Shaping a nanobody against RaiA

A phenylalanine on one strand of RaiA, a ribosome-associated translation inhibitor from Bacteroidota, marks the site this nanobody addresses. Neighbouring strands lie to one side and a helix to the other. Every structure here is a model, and computation, not experiment, decides whether a swap strengthens, weakens or maintains binding.

Target sequence: MVIDFQSTNFKADRKLLDFISSKLAKLDHFHDRIVNATVYMKVDHVPDKNNKTLEIKINVADTQLFVTEHDRTFEAATDNALMALKNQLVKYKNRQVSS

Starting nanobody: QVQLVESGGGLVQAGGSLRLSCAASGRPSRIIMMGWFRQAQGKEREFVATIALNFGKTYYTNSVKGRFTISRDDATNTVYLQMNSLKPEDTAIYYCAASRRGRAFLSSDPDDYQYWGQGTQVTVSS

This is the structural model for those sequences.
Amino acid sequence: MVIDFQSTNFKADRKLLDFISSKLAKLDHFHDRIVNATVYMKVDHVPDKNNKTLEIKINVADTQLFVTEHDRTFEAATDNALMALKNQLVKYKNRQVSS
Amino acid sequence: QVQLVESGGGLVQAGGSLRLSCAASGRPSRIIMMGWFRQAQGKEREFVATIALNFGKTYYTNSVKGRFTISRDDATNTVYLQMNSLKPEDTAIYYCAASRRGRAFLSSDPDDYQYWGQGTQVTVSS
Repeated sequence: MVIDFQSTNFKADRKLLDFISSKLAKLDHFHDRIVNATVYMKVDHVPDKNNKTLEIKINVADTQLFVTEHDRTFEAATDNALMALKNQLVKYKNRQVSS
Repeated sequence: QVQLVESGGGLVQAGGSLRLSCAASGRPSRIIMMGWFRQAQGKEREFVATIALNFGKTYYTNSVKGRFTISRDDATNTVYLQMNSLKPEDTAIYYCAASRRGRAFLSSDPDDYQYWGQGTQVTVSS
């Protein structure tokens, strides 16, 4: 899977990018029609410690799968996003079989 | 709680243009995606375009690429669909739809959008 990282208002370090890449690589086990992914990251200017916003776009055949998570850390947001993405990839795969 | 109101539909000749608007009210901060679906008579509701509100990224179905543009105005919580070079095949009821945060969704799947407007009719005469 080819992953493009885009961060706003901060510079994501290599350890974070490697963490996200390793988590997203697990999605290839669930669906072989994944083309690429784009990961958008920003730090919100709010007083709440849950000020990390992560959005993942996955291109799957002729559609896109999106998830947006907010958390204290990008790592936690990634884990929550991965769980949500797995569920929707299973749903998408089942629809292709039943048509 | 979240309400979507479409406007801007009507009758137009082929080759013409229309601009649809969708205003979000209630608790619009819960919305992460807004987009447009359309349903022609006797057909299933189909995806047209969507915009991700946190980062402004857009996606279009292939049949409207280059002709339709989705955009937003954050000041009024309004999303627009500029429809140019309209064809009779674009005739449909156009629905605004929105998806809330805390879940993943397929942009082209209407079942993944939680909030819907009442629809606005677009008729393109030949």

Numbering runs sequentially along each chain, not by an antibody scheme. Swaps are always in the binder, and each mutant is made from and compared with the parent, the best design so far.

Mutant 1. Binder Ser107, in CDR3, pairs its backbone with target Gln64 and rests on target Phe66. Would serine 107 to glutamine be worth keeping? Prediction: Yes, binding improves, and this becomes the parent. Glutamine keeps both contacts, while binder Gly102 gains a backbone hydrogen bond with target Thr68. Longer pairing along the strand may explain the gain.

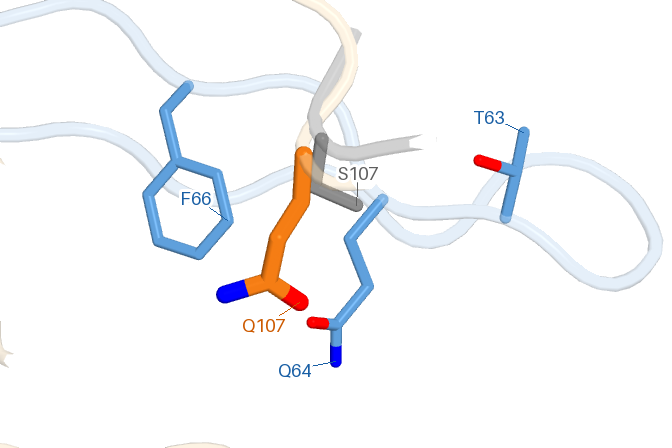
Serine 107 to glutamine beside target Thr63, Gln64 and Phe66, with the old side chain gray, the new one orange and target residues blue. The close-ups each come from a single predicted structure, whose polar contacts are dashed; some don't hold up in repeat predictions, and the text doesn't count them.

Mutant 2. Binder Ala104 nestles among target Val67, Ala84, Leu85 and Gln88, where strand meets helix. Does alanine 104 to glycine leave binding better or worse? Prediction: Far worse. No reliable pose emerges. In this arrangement, losing the methyl group probably empties a small hydrophobic pocket and loosens the loop.

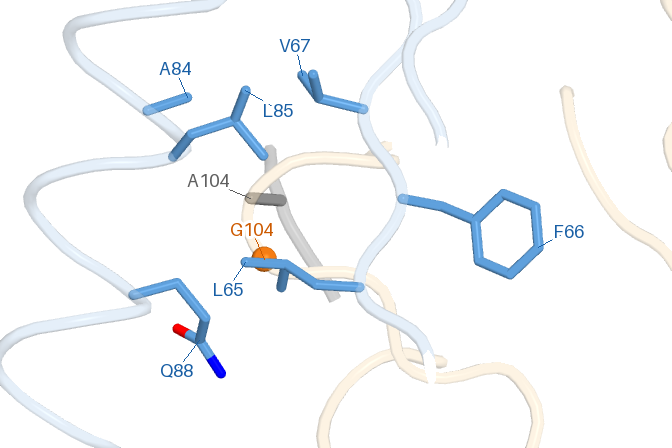
Alanine 104 to glycine, overlaid on the parent's pose, near target Val67, Ala84, Leu85 and Gln88.

Mutant 3. Binder Gly102 pairs with the backbone of target Thr68, and binder Arg103 only grazes target Phe66 and Val67. Are glycine 102 to lysine and arginine 103 to valine bad news? Prediction: Yes, binding falls sharply. The model finds no convincing placement, so there are no contacts to explain why.

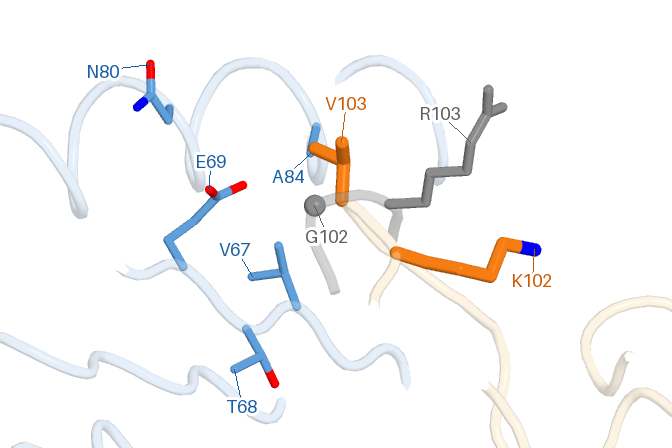
Glycine 102 to lysine and arginine 103 to valine near target Val67, Thr68 and Glu69.

Mutant 4. Binder Ile32 in CDR1 touches target Thr68, and binder Lys57 in CDR2 touches target Tyr40. Do isoleucine 32 to histidine and lysine 57 to leucine, together with glycine 102 to lysine and arginine 103 to valine, improve or spoil binding? Prediction: They improve it, and all four carry forward.

The pose shifts. His32 stays on target Thr68, Leu57 adds target Glu55 and Lys57, and Lys102 forms a salt bridge with target Glu69. CDR3 slips by one residue: Val103 takes the pocket at target Val67 and Ala84, while Ala104 and Leu106 pair with target Phe66 and Gln64. Since the two CDR3 swaps fare badly by themselves, they apparently need one or both companions. Leucine may help by removing a positive charge near the target's own Lys57.

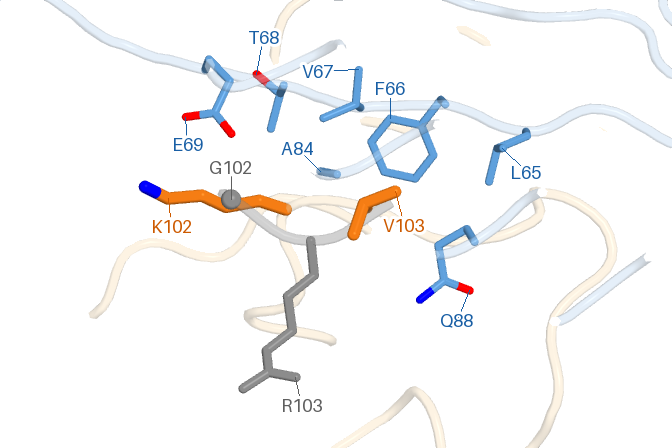
Glycine 102 to lysine and arginine 103 to valine beside target Val67, Thr68, Glu69 and Ala84.

Mutant 5. Binder Leu57 lies against target Tyr40, Glu55 and Lys57, and binder Tyr59 against target Gln64. Is binding lower or higher after leucine 57 to valine and tyrosine 59 to tryptophan? Prediction: Lower. Of those three partners, the shorter valine reaches only Tyr40, and tryptophan merely brushes Gln64. Either loss of packing could be responsible.

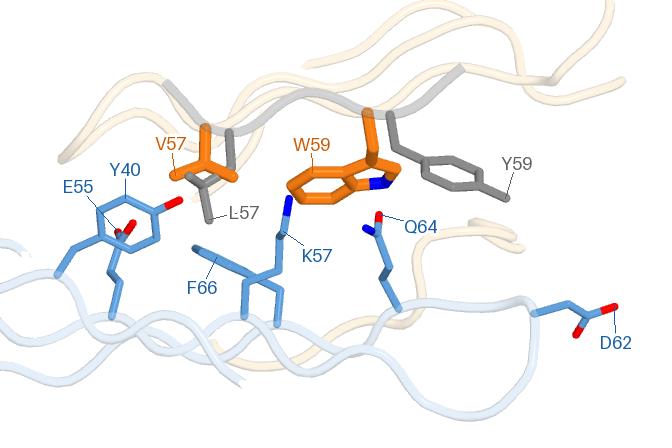
Leucine 57 to valine and tyrosine 59 to tryptophan near target Tyr40, Glu55, Lys57 and Gln64.

Mutant 6. Binder Lys102 engages target Thr68 and Glu69, while binder Phe105 covers target Thr63, Leu65 and Tyr92. Would lysine 102 to tyrosine with phenylalanine 105 to leucine be worth adopting? Prediction: No, binding declines steeply. No dependable pose remains. Tyrosine cannot form the salt bridge, a plausible cost, though the leucine may contribute too.

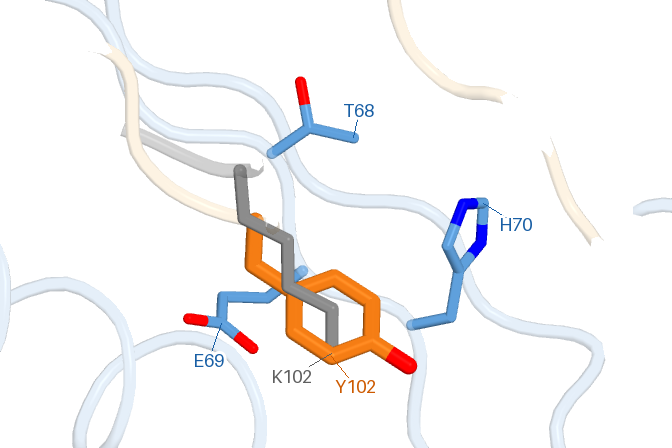
Lysine 102 to tyrosine near target Thr68, Glu69 and His70.

Mutant 7. Binder Phe55 spreads across target Tyr40, Met41, Lys42, Thr53 and Glu55. Binder Leu106 pairs with target Gln64 and leans on target Phe66. Do phenylalanine 55 to leucine and leucine 106 to isoleucine leave binding better or worse? Prediction: Much worse. Leu55 retains only target Tyr40 and Glu55, and Ile106 keeps its backbone bond but loses target Phe66. Both seem to cover the sheet less well.

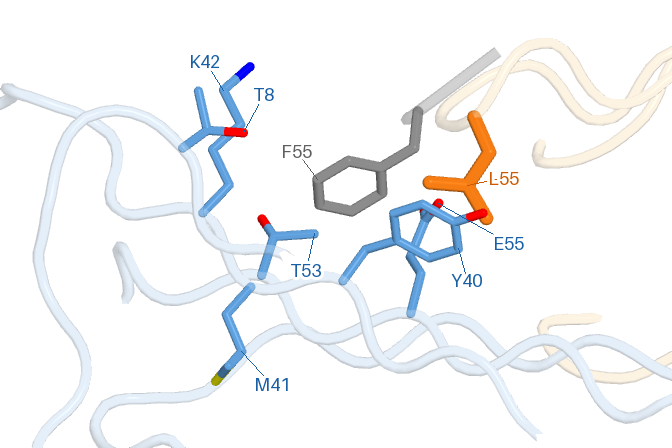
Phenylalanine 55 to leucine near target Tyr40, Met41, Lys42, Thr53 and Glu55.

Mutant 8. Binder Val103 sits among target Val67, Ala84 and Gln88, and binder Phe105 against target Thr63, Leu65 and Tyr92. Are valine 103 to arginine and phenylalanine 105 to glycine bad news? Prediction: Yes, very bad for binding. The model cannot settle on a pose. A long, charged side chain probably suits the small pocket poorly, and glycine removes the neighbouring packing as well.

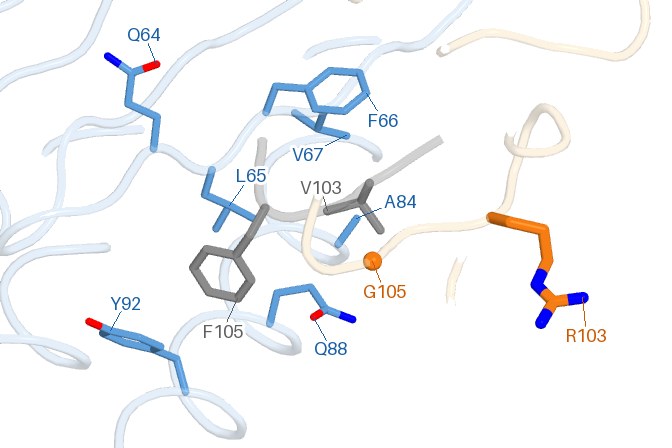
Valine 103 to arginine and phenylalanine 105 to glycine, overlaid on the parent's pose, near target Leu65, Val67, Ala84 and Tyr92.

Mutant 9. Binder Phe105 faces target Leu65 and Tyr92, and binder Leu106 faces target Gln64 and Phe66. Do phenylalanine 105 to tryptophan and leucine 106 to phenylalanine improve or spoil binding? Prediction: They seem to do neither, so the parent stays. Trp105 reaches further, to target Val60, and hydrogen-bonds to target Gln88, while Phe106 adds target Lys57. The larger rings apparently fit, but the extra contact brings no net benefit.

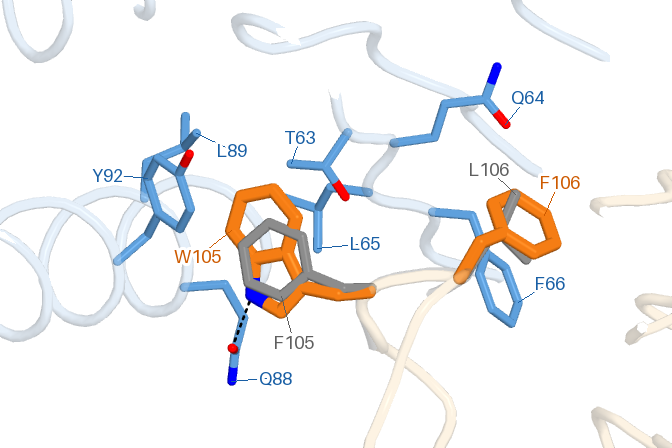
Phenylalanine 105 to tryptophan and leucine 106 to phenylalanine among target Gln64, Leu65, Phe66, Gln88 and Tyr92.

Mutant 10. Binder Asn54 hydrogen-bonds to target Lys42 and Thr68 and touches target Thr53, while binder Gly56 has no lasting partner. Is binding lower or higher after asparagine 54 to alanine and glycine 56 to serine? Prediction: Higher, making this the parent. Ala54 settles against target Glu55 and Phe66, and Ser56 still has no steady contact. Binder Phe55 moves from target Met41, Lys42 and Thr53 to Thr38 and Ile56, and binder His32 gains target Phe66. Closer packing around that ring may outweigh the lost hydrogen bonds.

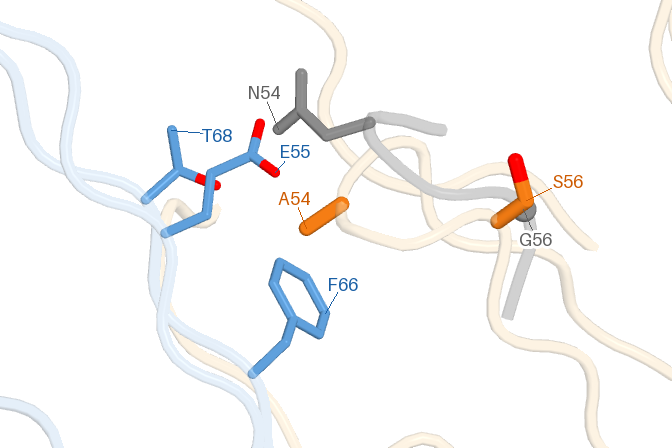
Asparagine 54 to alanine and glycine 56 to serine, with the parent overlaid on the new pose, near target Glu55, Phe66 and Thr68.

Mutant 11. Binder Ala104 pairs with and touches target Phe66, while binder Phe105 lies among target Val60, Thr63, Leu65, Gln88, Leu89 and Tyr92. Would alanine 104 to glycine with phenylalanine 105 to threonine be worth keeping? Prediction: Yes, binding improves, and both pass into the parent. Gly104 preserves the backbone bond. Thr105 keeps target Leu65 and Tyr92 and hydrogen-bonds to target Gln88, and binder Asp112 gains salt bridges with target Lys91 and Arg95. Unlike in mutant 2, glycine is probably affordable because Val103 now fills the pocket.

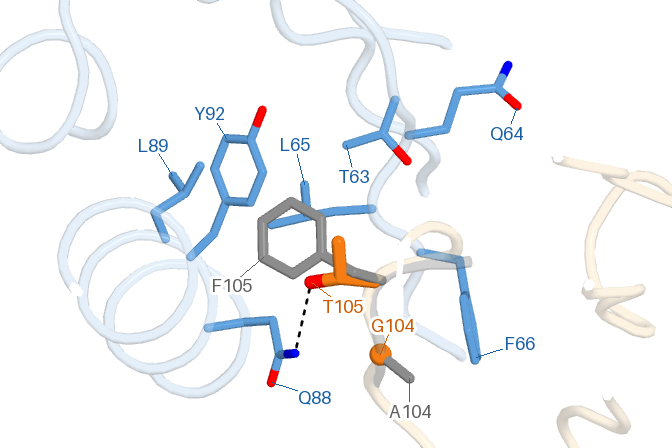
Alanine 104 to glycine and phenylalanine 105 to threonine beside target Leu65, Phe66, Gln88 and Tyr92.

Mutant 12. Binder Thr105 contacts target Leu65, Gln88 and Tyr92; Leu106, target Gln64 and Phe66; Gln107, target Thr63; and Ser108, faintly, target Arg95. Do threonine 105 to histidine, leucine 106 to threonine, glutamine 107 to threonine and serine 108 to aspartate leave binding better or worse? Prediction: Far worse. The pose shifts, with His105 pairing with target Phe66, Thr106 turning to target Leu65 and Gln88, and Thr107 resting on target Phe66. Asp108 forms a salt bridge with target Arg95, which apparently cannot compensate for the displaced loop.

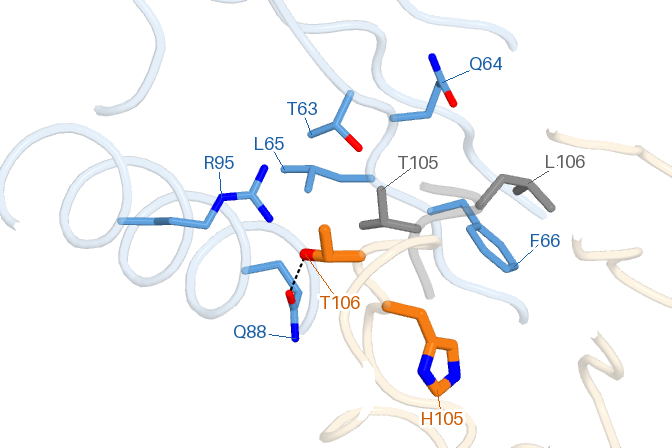
Threonine 105 to histidine and leucine 106 to threonine, with the parent overlaid on the new pose, near target Leu65, Phe66 and Gln88.

Mutant 13. Binder Tyr59 hydrogen-bonds to the backbone of target Asp62 and rests on target Thr63, while binder Arg101 lies near the similarly charged target Lys91. Are tyrosine 59 to histidine and arginine 101 to tyrosine bad news? Prediction: Yes, binding drops heavily. His59 has no steady partner, and Tyr101 just skims target Phe66. Any relief from charge repulsion seems too small to offset the losses.

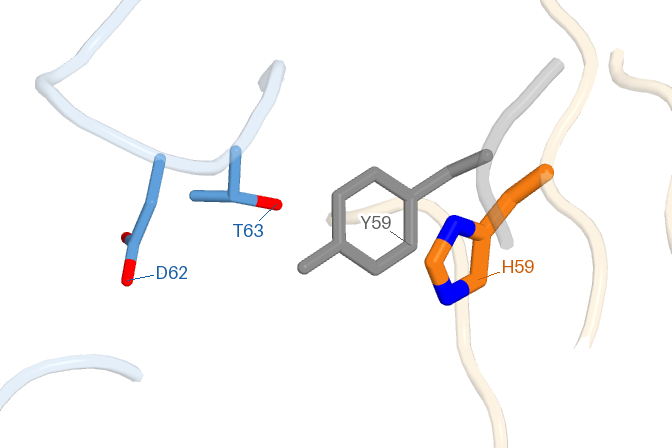
Tyrosine 59 to histidine near target Asp62 and Thr63.

Mutant 14. With binder Tyr59 still on target Asp62 and Thr63 in the parent, does tyrosine 59 to histidine alone improve or spoil binding? Prediction: It spoils it badly, so this swap suffices for a loss like the previous one. Histidine again finds no partner, binder His32 leaves target Phe66, and binder Gln107 loses its bond to target Thr63. Tyrosine's longer reach and hydroxyl probably anchor this edge.

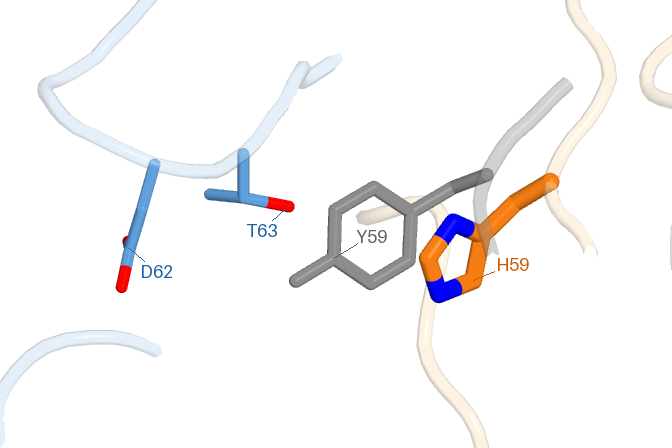
Tyrosine 59 to histidine, as a single swap, beside target Asp62 and Thr63.

Mutant 15. Binder Phe55 covers target Thr38, Tyr40, Glu55, Ile56 and Lys57, and binder Leu106 holds target Gln64 and Phe66. Is binding lower or higher after phenylalanine 55 to glycine and leucine 106 to phenylalanine? Prediction: Much lower. The pose moves, Gly55 offers only a backbone bond to target Glu55, and Phe106 keeps target Phe66 but loses Gln64. Because Phe106 is tolerated in mutant 9, albeit in another setting, the missing ring at 55 is the likelier cause.

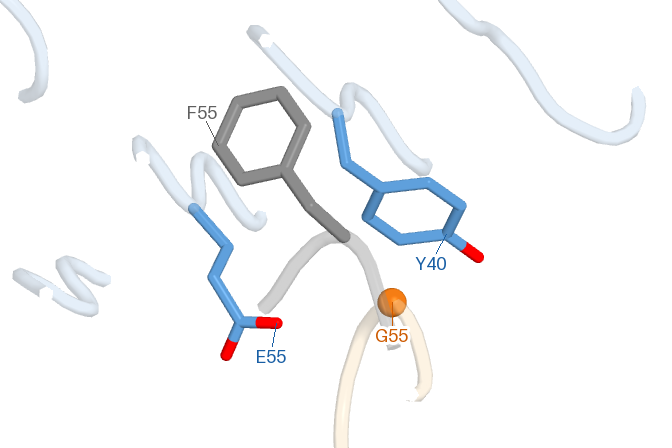
Phenylalanine 55 to glycine, with the parent overlaid on the new pose, near target Tyr40 and Glu55.

Mutant 16. Binder Tyr59 meets target Asp62 and Thr63, and binder Asp112 forms salt bridges with target Lys91 and Arg95. Would tyrosine 59 to proline with aspartate 112 to asparagine be worth adopting? Prediction: No, binding declines severely. No credible pose results. Proline lacks the hydroxyl and may distort the binder's strand, while asparagine lacks the charge; either could be responsible.

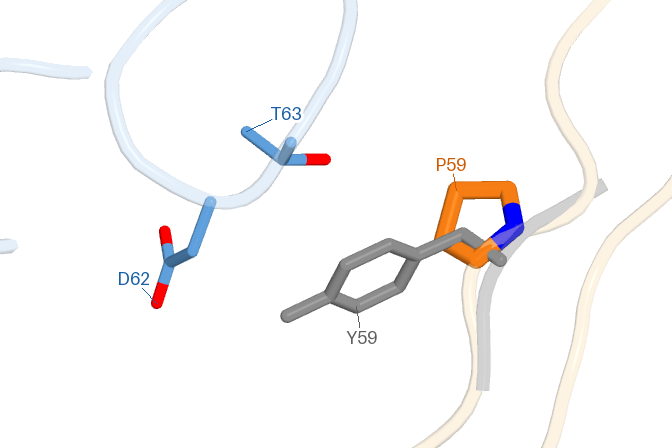
Tyrosine 59 to proline, overlaid on the parent's pose, near target Asp62 and Thr63.

Mutant 17. Binder His32 touches target Phe66 and Thr68, and binder Tyr59 touches target Asp62 and Thr63. Do histidine 32 to tyrosine and tyrosine 59 to arginine leave binding better or worse? Prediction: Worse. Tyr32 keeps only target Thr68, and Arg59 hydrogen-bonds to target Thr63 instead of Asp62. Arginine's length may preserve part of an anchor that histidine cannot reach.

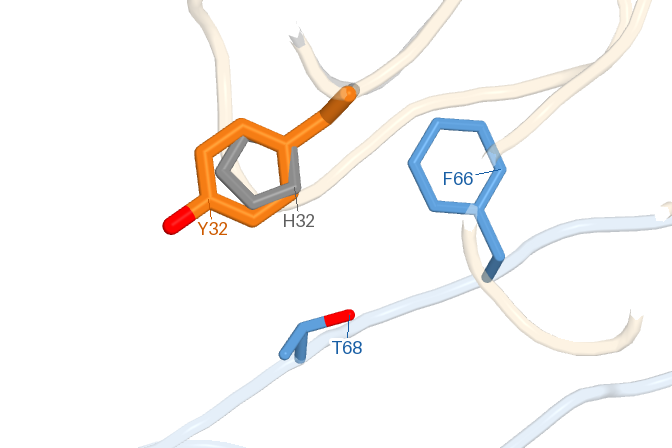
Histidine 32 to tyrosine beside target Phe66 and Thr68.

Mutant 18. Binder Lys102 pairs its backbone with target Thr68 and its charge with target Glu69. Is lysine 102 to valine bad news? Prediction: Yes, binding weakens greatly. Valine scarcely meets Thr68, both bonds vanish, and the pose shifts, taking binder Ala54 off target Phe66. Lysine probably helps hold this arrangement in place.

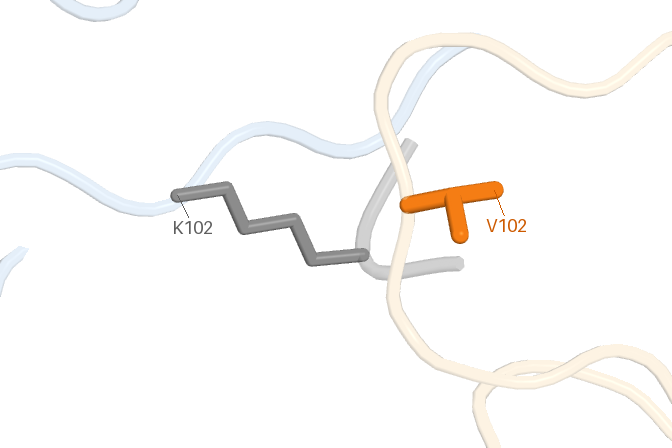
Lysine 102 to valine, with the parent overlaid on the new pose and no target residue close enough to draw.

The best design overall is mutant 11, which includes the swaps of mutants 1, 4 and 10. It has a confidently modelled interface and is predicted to bind far better than the start.

Final nanobody: QVQLVESGGGLVQAGGSLRLSCAASGRPSRIHMMGWFRQAQGKEREFVATIALAFSLTYYTNSVKGRFTISRDDATNTVYLQMNSLKPEDTAIYYCAASRRKVGTLQSDPDDYQYWGQGTQVTVSS

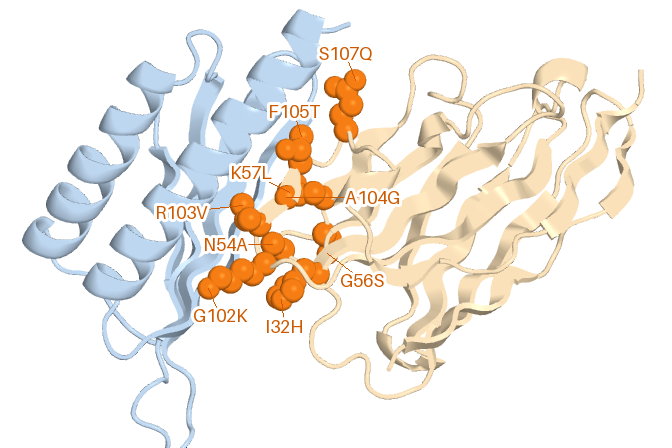
The final complex, with the target pale blue, the binder pale orange and side chains that differ from the start as orange spheres.

What does this target want? The predictions favor a CDR3 that runs along the target's strand, with the backbones of binder positions 102, 104 and 106 paired to target Thr68, Phe66 and Gln64. They favor lysine at 102 for target Glu69, a small hydrophobic side chain at 103 for the pocket by target Val67 and Ala84, and aspartates at 109 and 112 facing the helix's positive charges. Position 105 needs no ring, since threonine can both touch target Leu65 and hydrogen-bond to target Gln88.

On the sheet, the models favor binder His32, Met33, Ala54 and Leu106 gathered around target Phe66, with Phe55 over target Tyr40, Leu57 against target Lys57, and Tyr59 reaching target Asp62. They argue against emptying the pocket, shrinking 55 or 59, replacing Lys102 and adding bulk merely for contact. Because CDR3 can slip along the strand, a swap is best judged in the pose where it will act.